# Side-chain edits in a nanobody directed at a clostridial YlbF family regulator

The site on this YlbF family regulator from Clostridia posed a mixed chemical problem. Its largely helical surface set nonpolar side chains, which favor burial, beside acids and amides, which are costly to remove from water without a polar partner.

Target sequence: MAKDAITMFKEAAAQLQREEAYLALEGTRKKNDEDEALQQLIGDFNLARIDLNSELSKSADKDQDKVNELNVKVNQLYNDIMANQSMAAYNEAKAELESVMNYVNAIINTAVNGGDPMTVEEPQQGGCSGSCASCSGCH

Starting nanobody: EVQLVESGGGLVQTGDSLRLSCAASGSALSTGQNAWFRQAPGKQRELVARVLINGNTIYADFAKVRFTISRDTAKQTVYLQMSSLRPEDTAVYYCAVFKFLDIYWGQGTQVTVSS

The two are predicted to dock like this:
């Protein structure tokens, strides 16, 4: 079978699934699923969001005190979710895989813009080195 | 992407039993919490029951005695067994999946309980 670019990309993607960054993400995802405390927080967060959206959808009878209370509850539950140790490990693994994907994207973008993809170096990660579209990231 | 299809609704009489089914696409049952909600005409959508990833179940107070949520991971299906149905149970019943911070809804199935 002649290997065109699409076939080579499929093979590279399959190899990515066997590498440490992908495997770590899958392992931490499974640990999240098994963390009962985390799953209770996620459930409570989503129920509070459903209640908030329901109250916000009212046209004439919206209870602003309830909206404020639900906003506080949603924010508190989100913070509790992000502080959970299983979630922290998952987010770290996700960031590692995202770093790999950024490198892959840089290689592809260089090639399609007429540069030499073999010269692309891994993008450097820093604290706030990203976009400034998010307060948590400056990329 | 999660796709959910409810079935099993219909017109029944007070005292009847009915089992609702929700077929989930792919492995959605294994990767999220599953829930049943209902919405009666003119009322807000309300939780009926949910099952966590580990299999633990949580019920609304009105459902604790008469309704049972269960799931079959081999079939990727969630069930709501309803017994001793009353006219107050008349509503559109919705299946939902909580996949982390995303909520996926089915189209709903109508349950009508005549007196």
């Amino acid at each position: 079978m002649a290997k065109d670019a699409i076939t080579m990309f499929k093979e590279a993607a399959a190899q990515l699934q066997r590498e440490e960054a992908y495997l770590a993400l899958e392992g931490t995802r499974k640990k999240n699923d098994e963390d009962e405390a985390l799953q209770q927080l996620i459930g409570d967060f989503n129920l509070a969001r459903i209640d908030l959206n329901s109250e916000l959808s009212k046209s004439a009878d919206k209870d602003q005190d309830k909206v404020n209370e639900l906003n506080v509850k949603v924010n508190q539950l989100y913070n509790d979710i992000m502080a959970n140790q299983s979630m922290a490990a998952y987010n770290e693994a996700k960031a590692e895989l995202e770093s790999v994907m950024n490198y892959v994207n840089a290689i592809i973008n260089t090639a399609v813009n007429g540069g030499d993809p073999m010269t692309v170096e891994e993008p450097q990660q820093g604290g706030c080195s990203g976009s400034c579209a998010s307060c948590s990231g400056c990329h | 992407e999660v796709q959910l299809v409810e079935s099993g609704g219909g017109l029944v009489q007070t005292g009847d039993s009915l089992r609702l089914s929700c077929a989930a696409s792919g492995s959605a049952l294994s990767t999220g919490q599953n829930a049943w909600f209902r919405q009666a005409p003119g009322k807000q959508r309300e939780l009926v029951a949910r099952v966590l990833i580990n299999g633990n179940t949580i019920y609304a107070d009105f459902a604790k005695v008469r309704f049972t949520i269960s799931r079959d991971t081999a079939k990727q299906t969630v069930y709501l067994q309803m017994s001793s149905l009353r006219p107050e149970d008349t509503a559109v019943y919705y299946c939902a999946v909580f996949k982390f911070l995303d909520i996926y809804w089915g189209q709903g199935t109508q349950v009508t309980v005549s007196s």

Structures were predicted and each edit's effect was inferred from the modelled interface, so neither was measured. Numbering is sequential along each chain and follows no antibody scheme.

At the start, the binder's CDR3 loop lay against the target helix spanning Ile42 to Ile50 and reached target Tyr78 and Met87. CDR1 and CDR2 faced a more polar stretch that included target Asp33, Glu36, Gln39 and Asp44, while framework side chains covered target Leu47 and Ile50. Each mutant was made from the current lead, the best design up to that point.

(1) With aspartate in place of Asn54 in CDR2, the predicted effect was negative, and the starting design remained the current lead. The asparagine had only grazed target Glu36. Aspartate set a negative charge near that carboxylate, so repulsion was the likely cause.

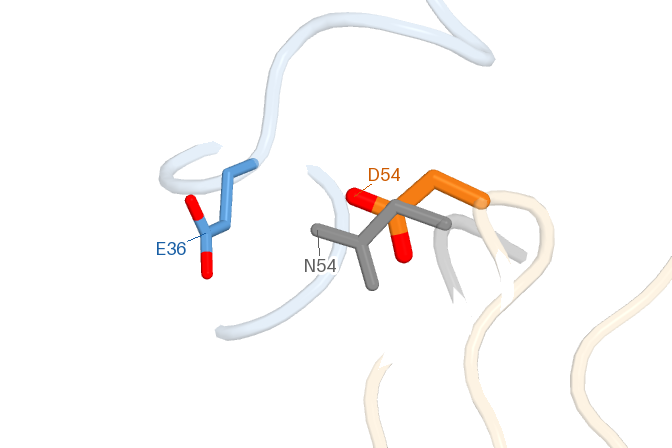
Aspartate in place of Asn54 is shown beside target Glu36, with the old side chain in gray, the new one in orange and the target in blue. These views use one predicted model apiece and draw its polar contacts as dashes; the description keeps to bonds found in a majority of the models.

(2) A mutant with glycine in place of Arg50, alanine in place of Ile53, leucine in place of Phe98 and tyrosine in place of Phe100 was expected to be a far weaker binder and was dropped. In the current lead's CDR2, Arg50 formed a salt bridge with target Asp44, and Ile53 rested on target Asp33 and Gln39. In CDR3, Phe98 covered target Gly43, Asn46, Leu47 and Ile50, and Phe100 met target Ile42 and Met87. The mutant could not be placed reliably on the target, and no single edit could be blamed.

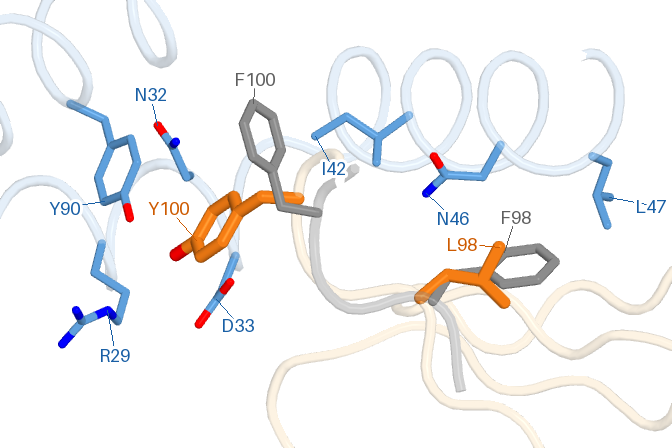
Tyrosine in place of Phe100 and leucine in place of Phe98 are shown with target residues including Asn32, Ile42, Asn46 and Leu47.

(3) Glutamine in place of Leu101 in CDR3 left predicted binding about the same and was not kept. It preserved the contact with target Phe45 and the backbone hydrogen bond to target Arg49, but gave up target Tyr78. Binder Phe100 shifted from target Met87 to Tyr78 and Met82, perhaps compensating, and binder Gln33 lost a hydrogen bond to target Gln39.

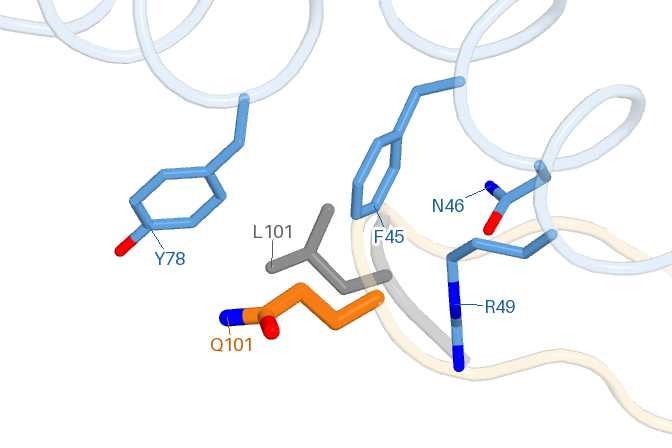
Glutamine in place of Leu101 is shown with target Phe45, Asn46, Arg49 and Tyr78.

(4) Phenylalanine in place of Leu101 was predicted to strengthen binding, and this mutant became the current lead. The residue retained leucine's contacts with target Phe45, Arg49 and Tyr78 and also reached target Ile42, Ile81 and Met82. The larger aromatic side chain probably filled this hydrophobic pocket more completely.

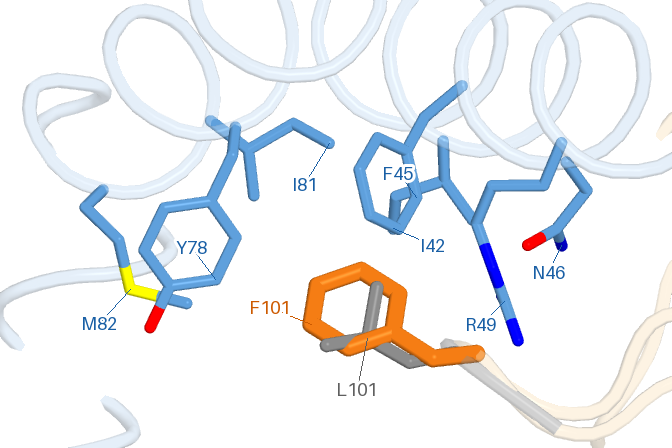
Phenylalanine in place of Leu101 is shown among target Ile42, Phe45, Tyr78, Ile81 and Met82.

(5) With alanine in place of Ser30 in CDR1, the predicted effect was neutral, and serine stayed. Neither residue touched the target consistently, so the hydroxyl apparently contributed little to the interface.

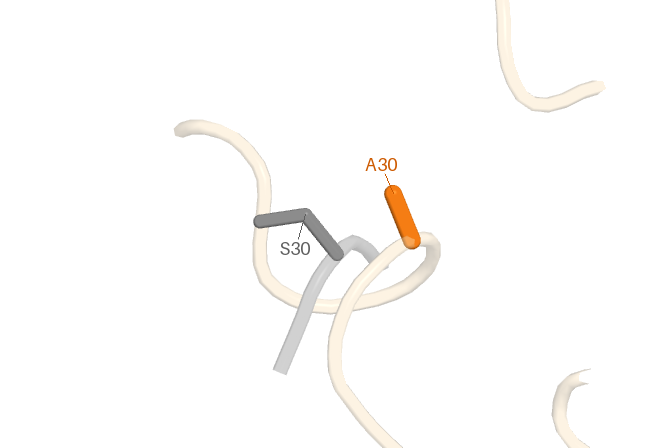
Alanine in place of Ser30 is shown with no target residue near enough to draw.

(6) Glycine in place of Phe101 was predicted to weaken binding greatly and was rejected. The backbone hydrogen bond to target Arg49 survived, but all of this position's packing in the pocket disappeared. Binder Phe100 picked up target Phe45 and Tyr78, and its backbone bond to target Asn46 passed to binder Lys99. This rearrangement evidently could not replace the missing ring.

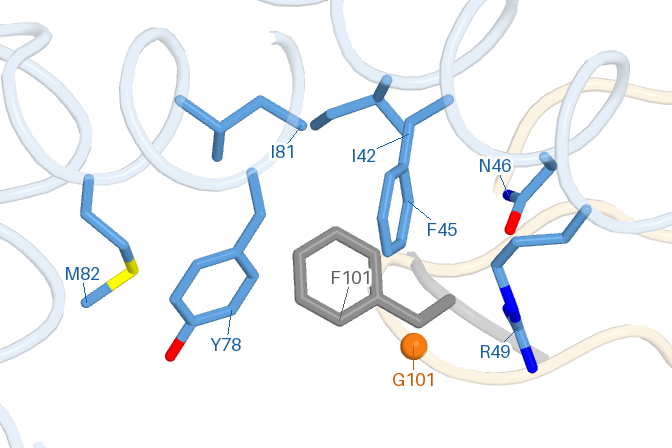
Glycine in place of Phe101 is shown with target Ile42, Phe45, Arg49, Tyr78, Ile81 and Met82.

(7) Tyrosine in place of Leu52 in CDR2 had a negative predicted effect, so leucine was retained. Leucine had leaned on target Glu36, whereas tyrosine lay against target Gln39 and Gln40. Binder Arg50 also gained a hydrogen bond to the backbone of target Gly43. These contacts did not readily explain the decline.

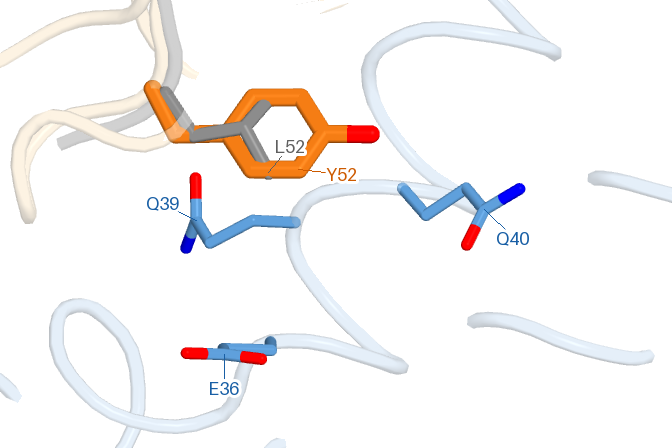
Tyrosine in place of Leu52 is shown with target Glu36, Gln39 and Gln40.

(8) Together, isoleucine in place of Leu29, threonine in place of Leu52, arginine in place of Asn54 and glycine in place of Phe100 left predicted binding essentially unchanged, and the current lead stood. Binder Gly100 lost the ring's contacts with target Ile42, Met87 and Tyr90 but kept the backbone bond to target Asn46. In CDR2, Thr52 hydrogen-bonded to target Glu36, and Arg54 lay against target Glu34 and Glu36. Binder position 29 made no lasting contact in either form. Gains on the acidic patch may have offset the lost ring, although the edits were not separated.

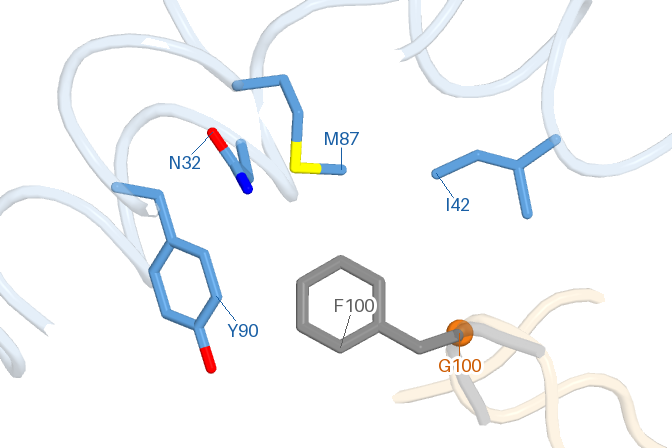
Glycine in place of Phe100 is shown with target Asn32, Ile42, Met87 and Tyr90.

(9) For alanine in place of Ser30, valine in place of Ile53, arginine in place of Ile58 and leucine in place of Phe98, the predicted effect was strongly negative, and none was kept. In CDR2, Arg58 gained a salt bridge to target Glu36 and a hydrogen bond to target Gln40, while Val53 touched target Gln39 as well as Asp33. Binder Ala30 had no steady partner. However, binder Leu98 lost target Gly43, Leu47 and Ile50, and framework Gln44 parted from target Lys58. The lost packing plausibly outweighed the new polar bonds.

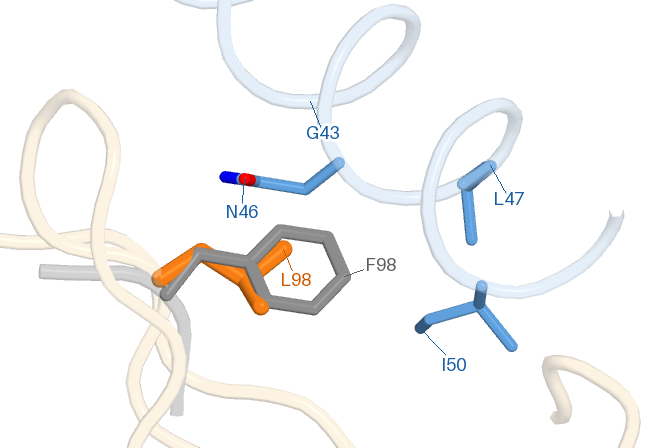
Leucine in place of Phe98 is shown with target Gly43, Asn46, Leu47 and Ile50.

(10) The mutant with proline in place of Ile58 was expected to be a weaker binder and was set aside. A marginal contact with target Gln40 vanished, binder Asn56 lost its hydrogen bond to target Glu36, and binder Arg50 left target Gly43. Proline restricts the backbone and lacks an amide hydrogen, so it may have distorted CDR2.

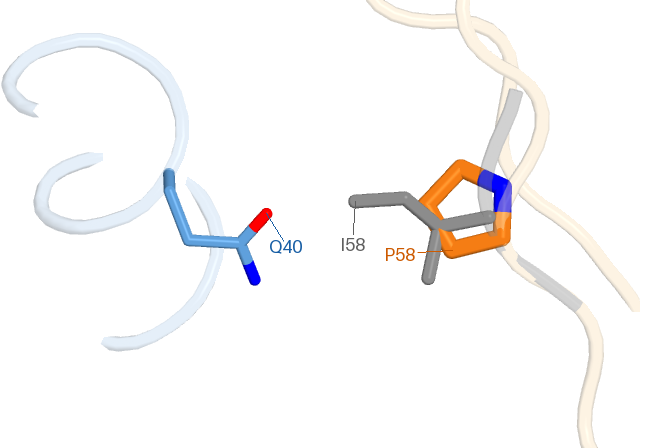
Proline in place of Ile58 is shown near target Gln40.

(11) Threonine in place of Phe101 was predicted to weaken binding, and phenylalanine stayed. Threonine kept target Phe45 and the backbone bond to target Arg49 but did not reach target Ile42, Tyr78, Ile81 or Met82. This short, partly polar side chain probably left much of the pocket unfilled.

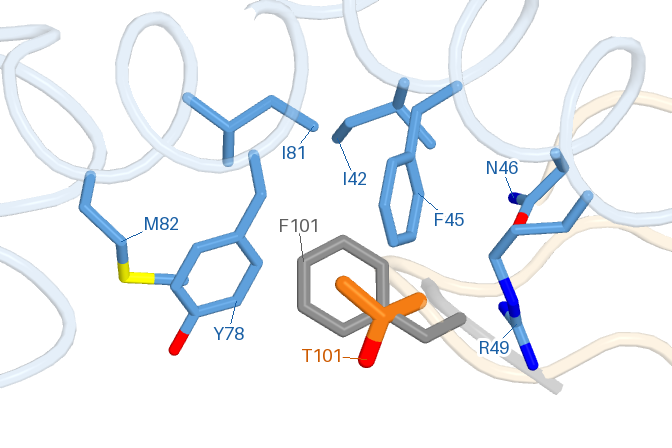
Threonine in place of Phe101 is shown with target Ile42, Phe45, Arg49, Tyr78, Ile81 and Met82.

(12) Leucine in place of Phe98, made alone, had a large negative predicted effect and was discarded. The ring had spanned target Gly43, Asn46, Leu47 and Ile50, whereas leucine merely brushed Asn46. Glycine leaves a shallow hollow on a helix, which a flat ring probably covered better than a branched chain could. This edit may have accounted for much of the decline in mutants 2 and 9.

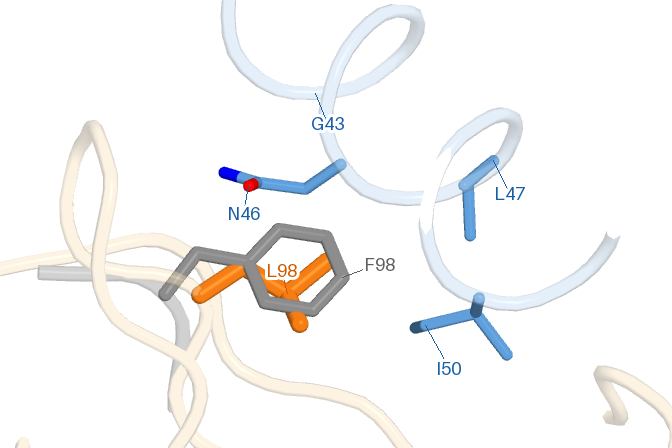
Leucine in place of Phe98 is shown against target Gly43, Asn46, Leu47 and Ile50.

(13) Combining leucine in place of Ile53, methionine in place of Phe98, leucine in place of Phe100 and phenylalanine in place of Ile103 was predicted to weaken binding sharply, leaving the current lead unchanged. Binder Leu53 still met target Asp33, but the CDR3 contacts were rearranged. There, Met98 held only target Asn46, Leu100 moved onto target Phe45 and Ile81, which Phe101 lost, and Phe103 traded target Asn46 for Arg49. Both removal of the Phe98 ring and displacement of Phe101 could have contributed.

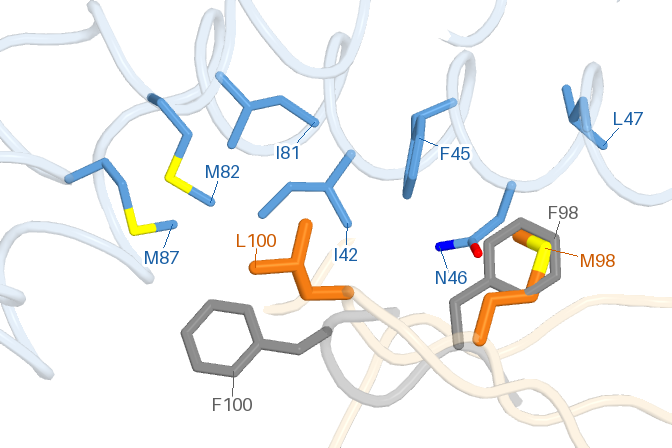
Leucine in place of Phe100 and methionine in place of Phe98 are shown with target residues including Phe45, Asn46, Leu47 and Ile81.

(14) With serine in place of Asn54, the predicted effect was positive, and the mutant became the current lead, carrying Phe101 forward. A glancing contact with target Glu36 became a hydrogen bond. The short side chain seemed to position its hydroxyl well for the carboxylate, without the like charge that aspartate had brought.

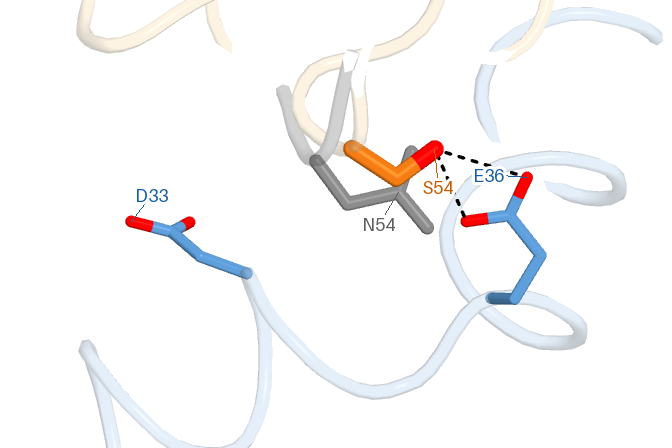
Serine in place of Asn54 is shown with target Asp33 and Glu36.

(15) A mutant with threonine in place of Leu52, tryptophan in place of Phe98 and isoleucine in place of both Phe100 and Phe101 was expected to be a much weaker binder and was dropped. In CDR3, Trp98 lost target Ile50, Ile101 lost target Ile81 and Met82, and Ile100 exchanged target Ile42 for Met87 and Tyr90. In CDR2, Thr52 scarcely reached target Glu36, and Arg50 came off target Leu47. Reduced packing at binder positions 98 and 101 was a plausible cause, though neither edit was isolated.

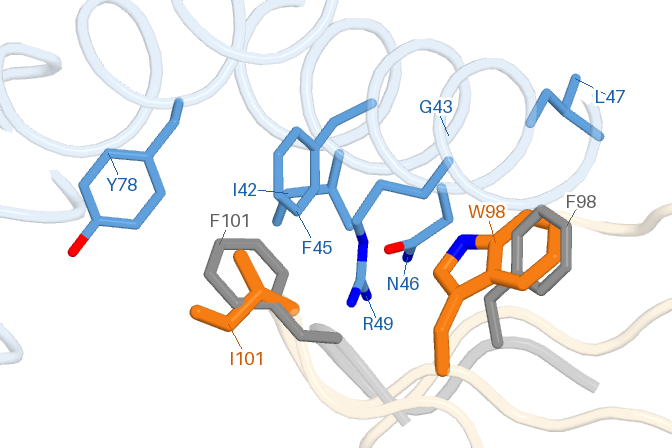
Isoleucine in place of Phe101 and tryptophan in place of Phe98 are shown with target residues including Gly43, Phe45, Leu47 and Tyr78.

(16) Threonine in place of Asn56 in CDR2 made no appreciable difference to predicted binding and was not adopted. Both residues hydrogen-bonded to target Glu36, suggesting that either small donor could serve.

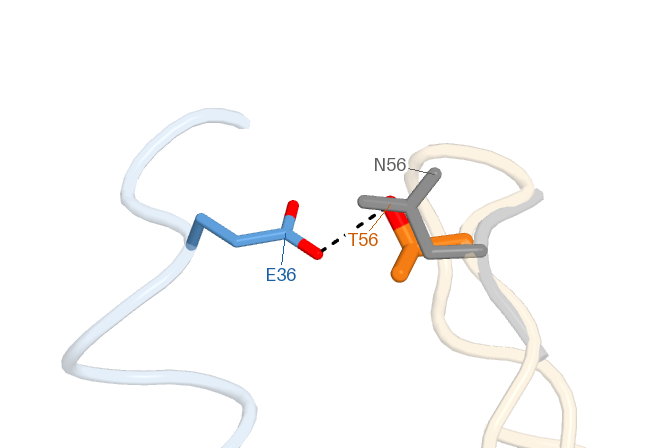
Threonine in place of Asn56 is shown beside target Glu36.

(17) For arginine in place of Ile53, the predicted effect was negative, and isoleucine remained. Arginine formed a salt bridge with target Asp33 but lost contact with target Gln39, to which binder Gln33 also lost a hydrogen bond. Pairing charges carries a desolvation cost, and the new bridge apparently did not repay the losses.

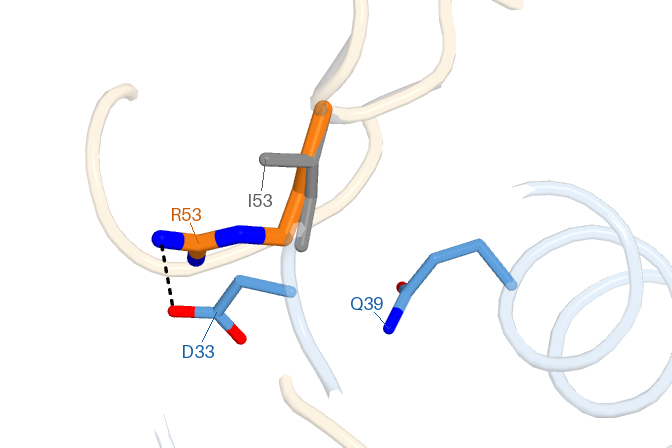
Arginine in place of Ile53 is shown with target Asp33 and Gln39.

(18) Together, isoleucine in place of Ala28, tyrosine in place of both Ile58 and Phe100, and valine in place of Ile103 were predicted to strengthen binding, and this mutant became the current lead. Binder Tyr58 lay against target Gln40 and hydrogen-bonded to it, where isoleucine had made no stable contact. Binder Tyr100 kept target Ile42 and the backbone bond to target Asn46, reached target Met87 and Tyr90, and hydrogen-bonded to target Asn32. Binder Val103 kept target Asn46 but lost Ile50, and Ile28 in CDR1 had no steady partner. The tyrosines, each offering a ring and a hydroxyl, were plausible contributors, but no edit could be credited individually.

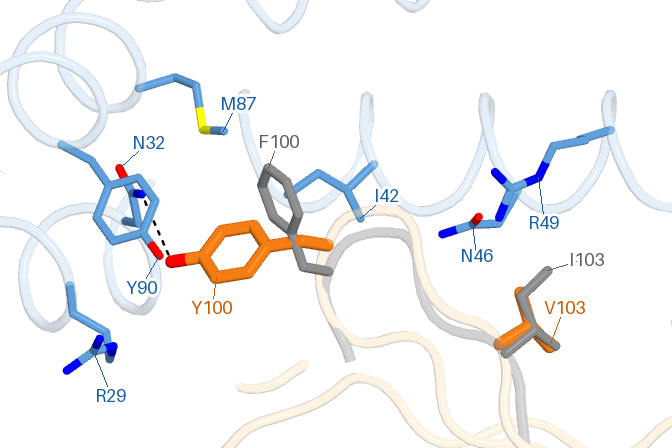
Tyrosine in place of Phe100 and valine in place of Ile103 are shown with target residues including Asn32, Ile42, Asn46, Met87 and Tyr90.

Mutant 18 was the best design overall, differing from the start by Ile28, Ser54, Tyr58, Tyr100, Phe101 and Val103. Its interface was modelled with confidence, and it was expected to be a far stronger binder than the starting nanobody.

Final nanobody: EVQLVESGGGLVQTGDSLRLSCAASGSILSTGQNAWFRQAPGKQRELVARVLISGNTYYADFAKVRFTISRDTAKQTVYLQMSSLRPEDTAVYYCAVFKYFDVYWGQGTQVTVSS

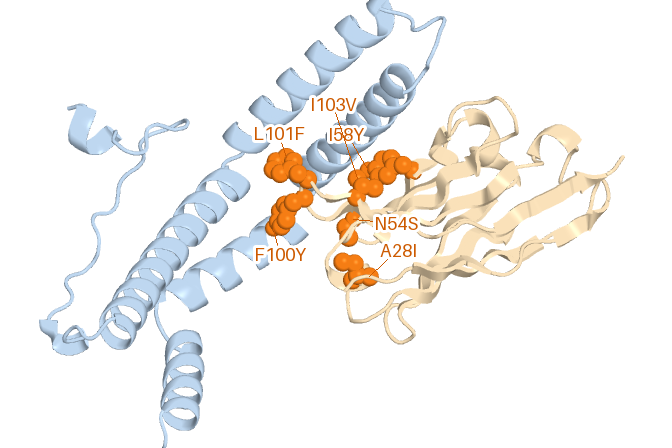
The whole final complex is shown with the target in pale blue, the binder in pale orange and the side chains that differ from the start as orange spheres.

The predictions favored a binder anchored by two CDR3 phenylalanines: Phe98 across target Gly43, Asn46, Leu47 and Ile50, and Phe101 in the pocket lined by target Phe45, Tyr78, Ile81 and Met82. Binder position 100 appeared more tolerant, and tyrosines there and at position 58 were favored only as part of a combined change. The final model also retained framework Phe37, Leu47 and Trp105 over the patch formed by target Leu47 and Ile50, binder Gln33 bonded to target Gln39, and binder Arg50 paired with target Asp44, although none of these was tested alone.

Near target Glu36, the predictions favored small, neutral hydrogen-bond donors, namely serine at binder position 54 and asparagine or threonine at 56. In CDR2 they disfavored aspartate at 54, tyrosine at 52, arginine at 53 and proline at 58. Above all, they argued against replacing the binder's Phe98 or shrinking its Phe101.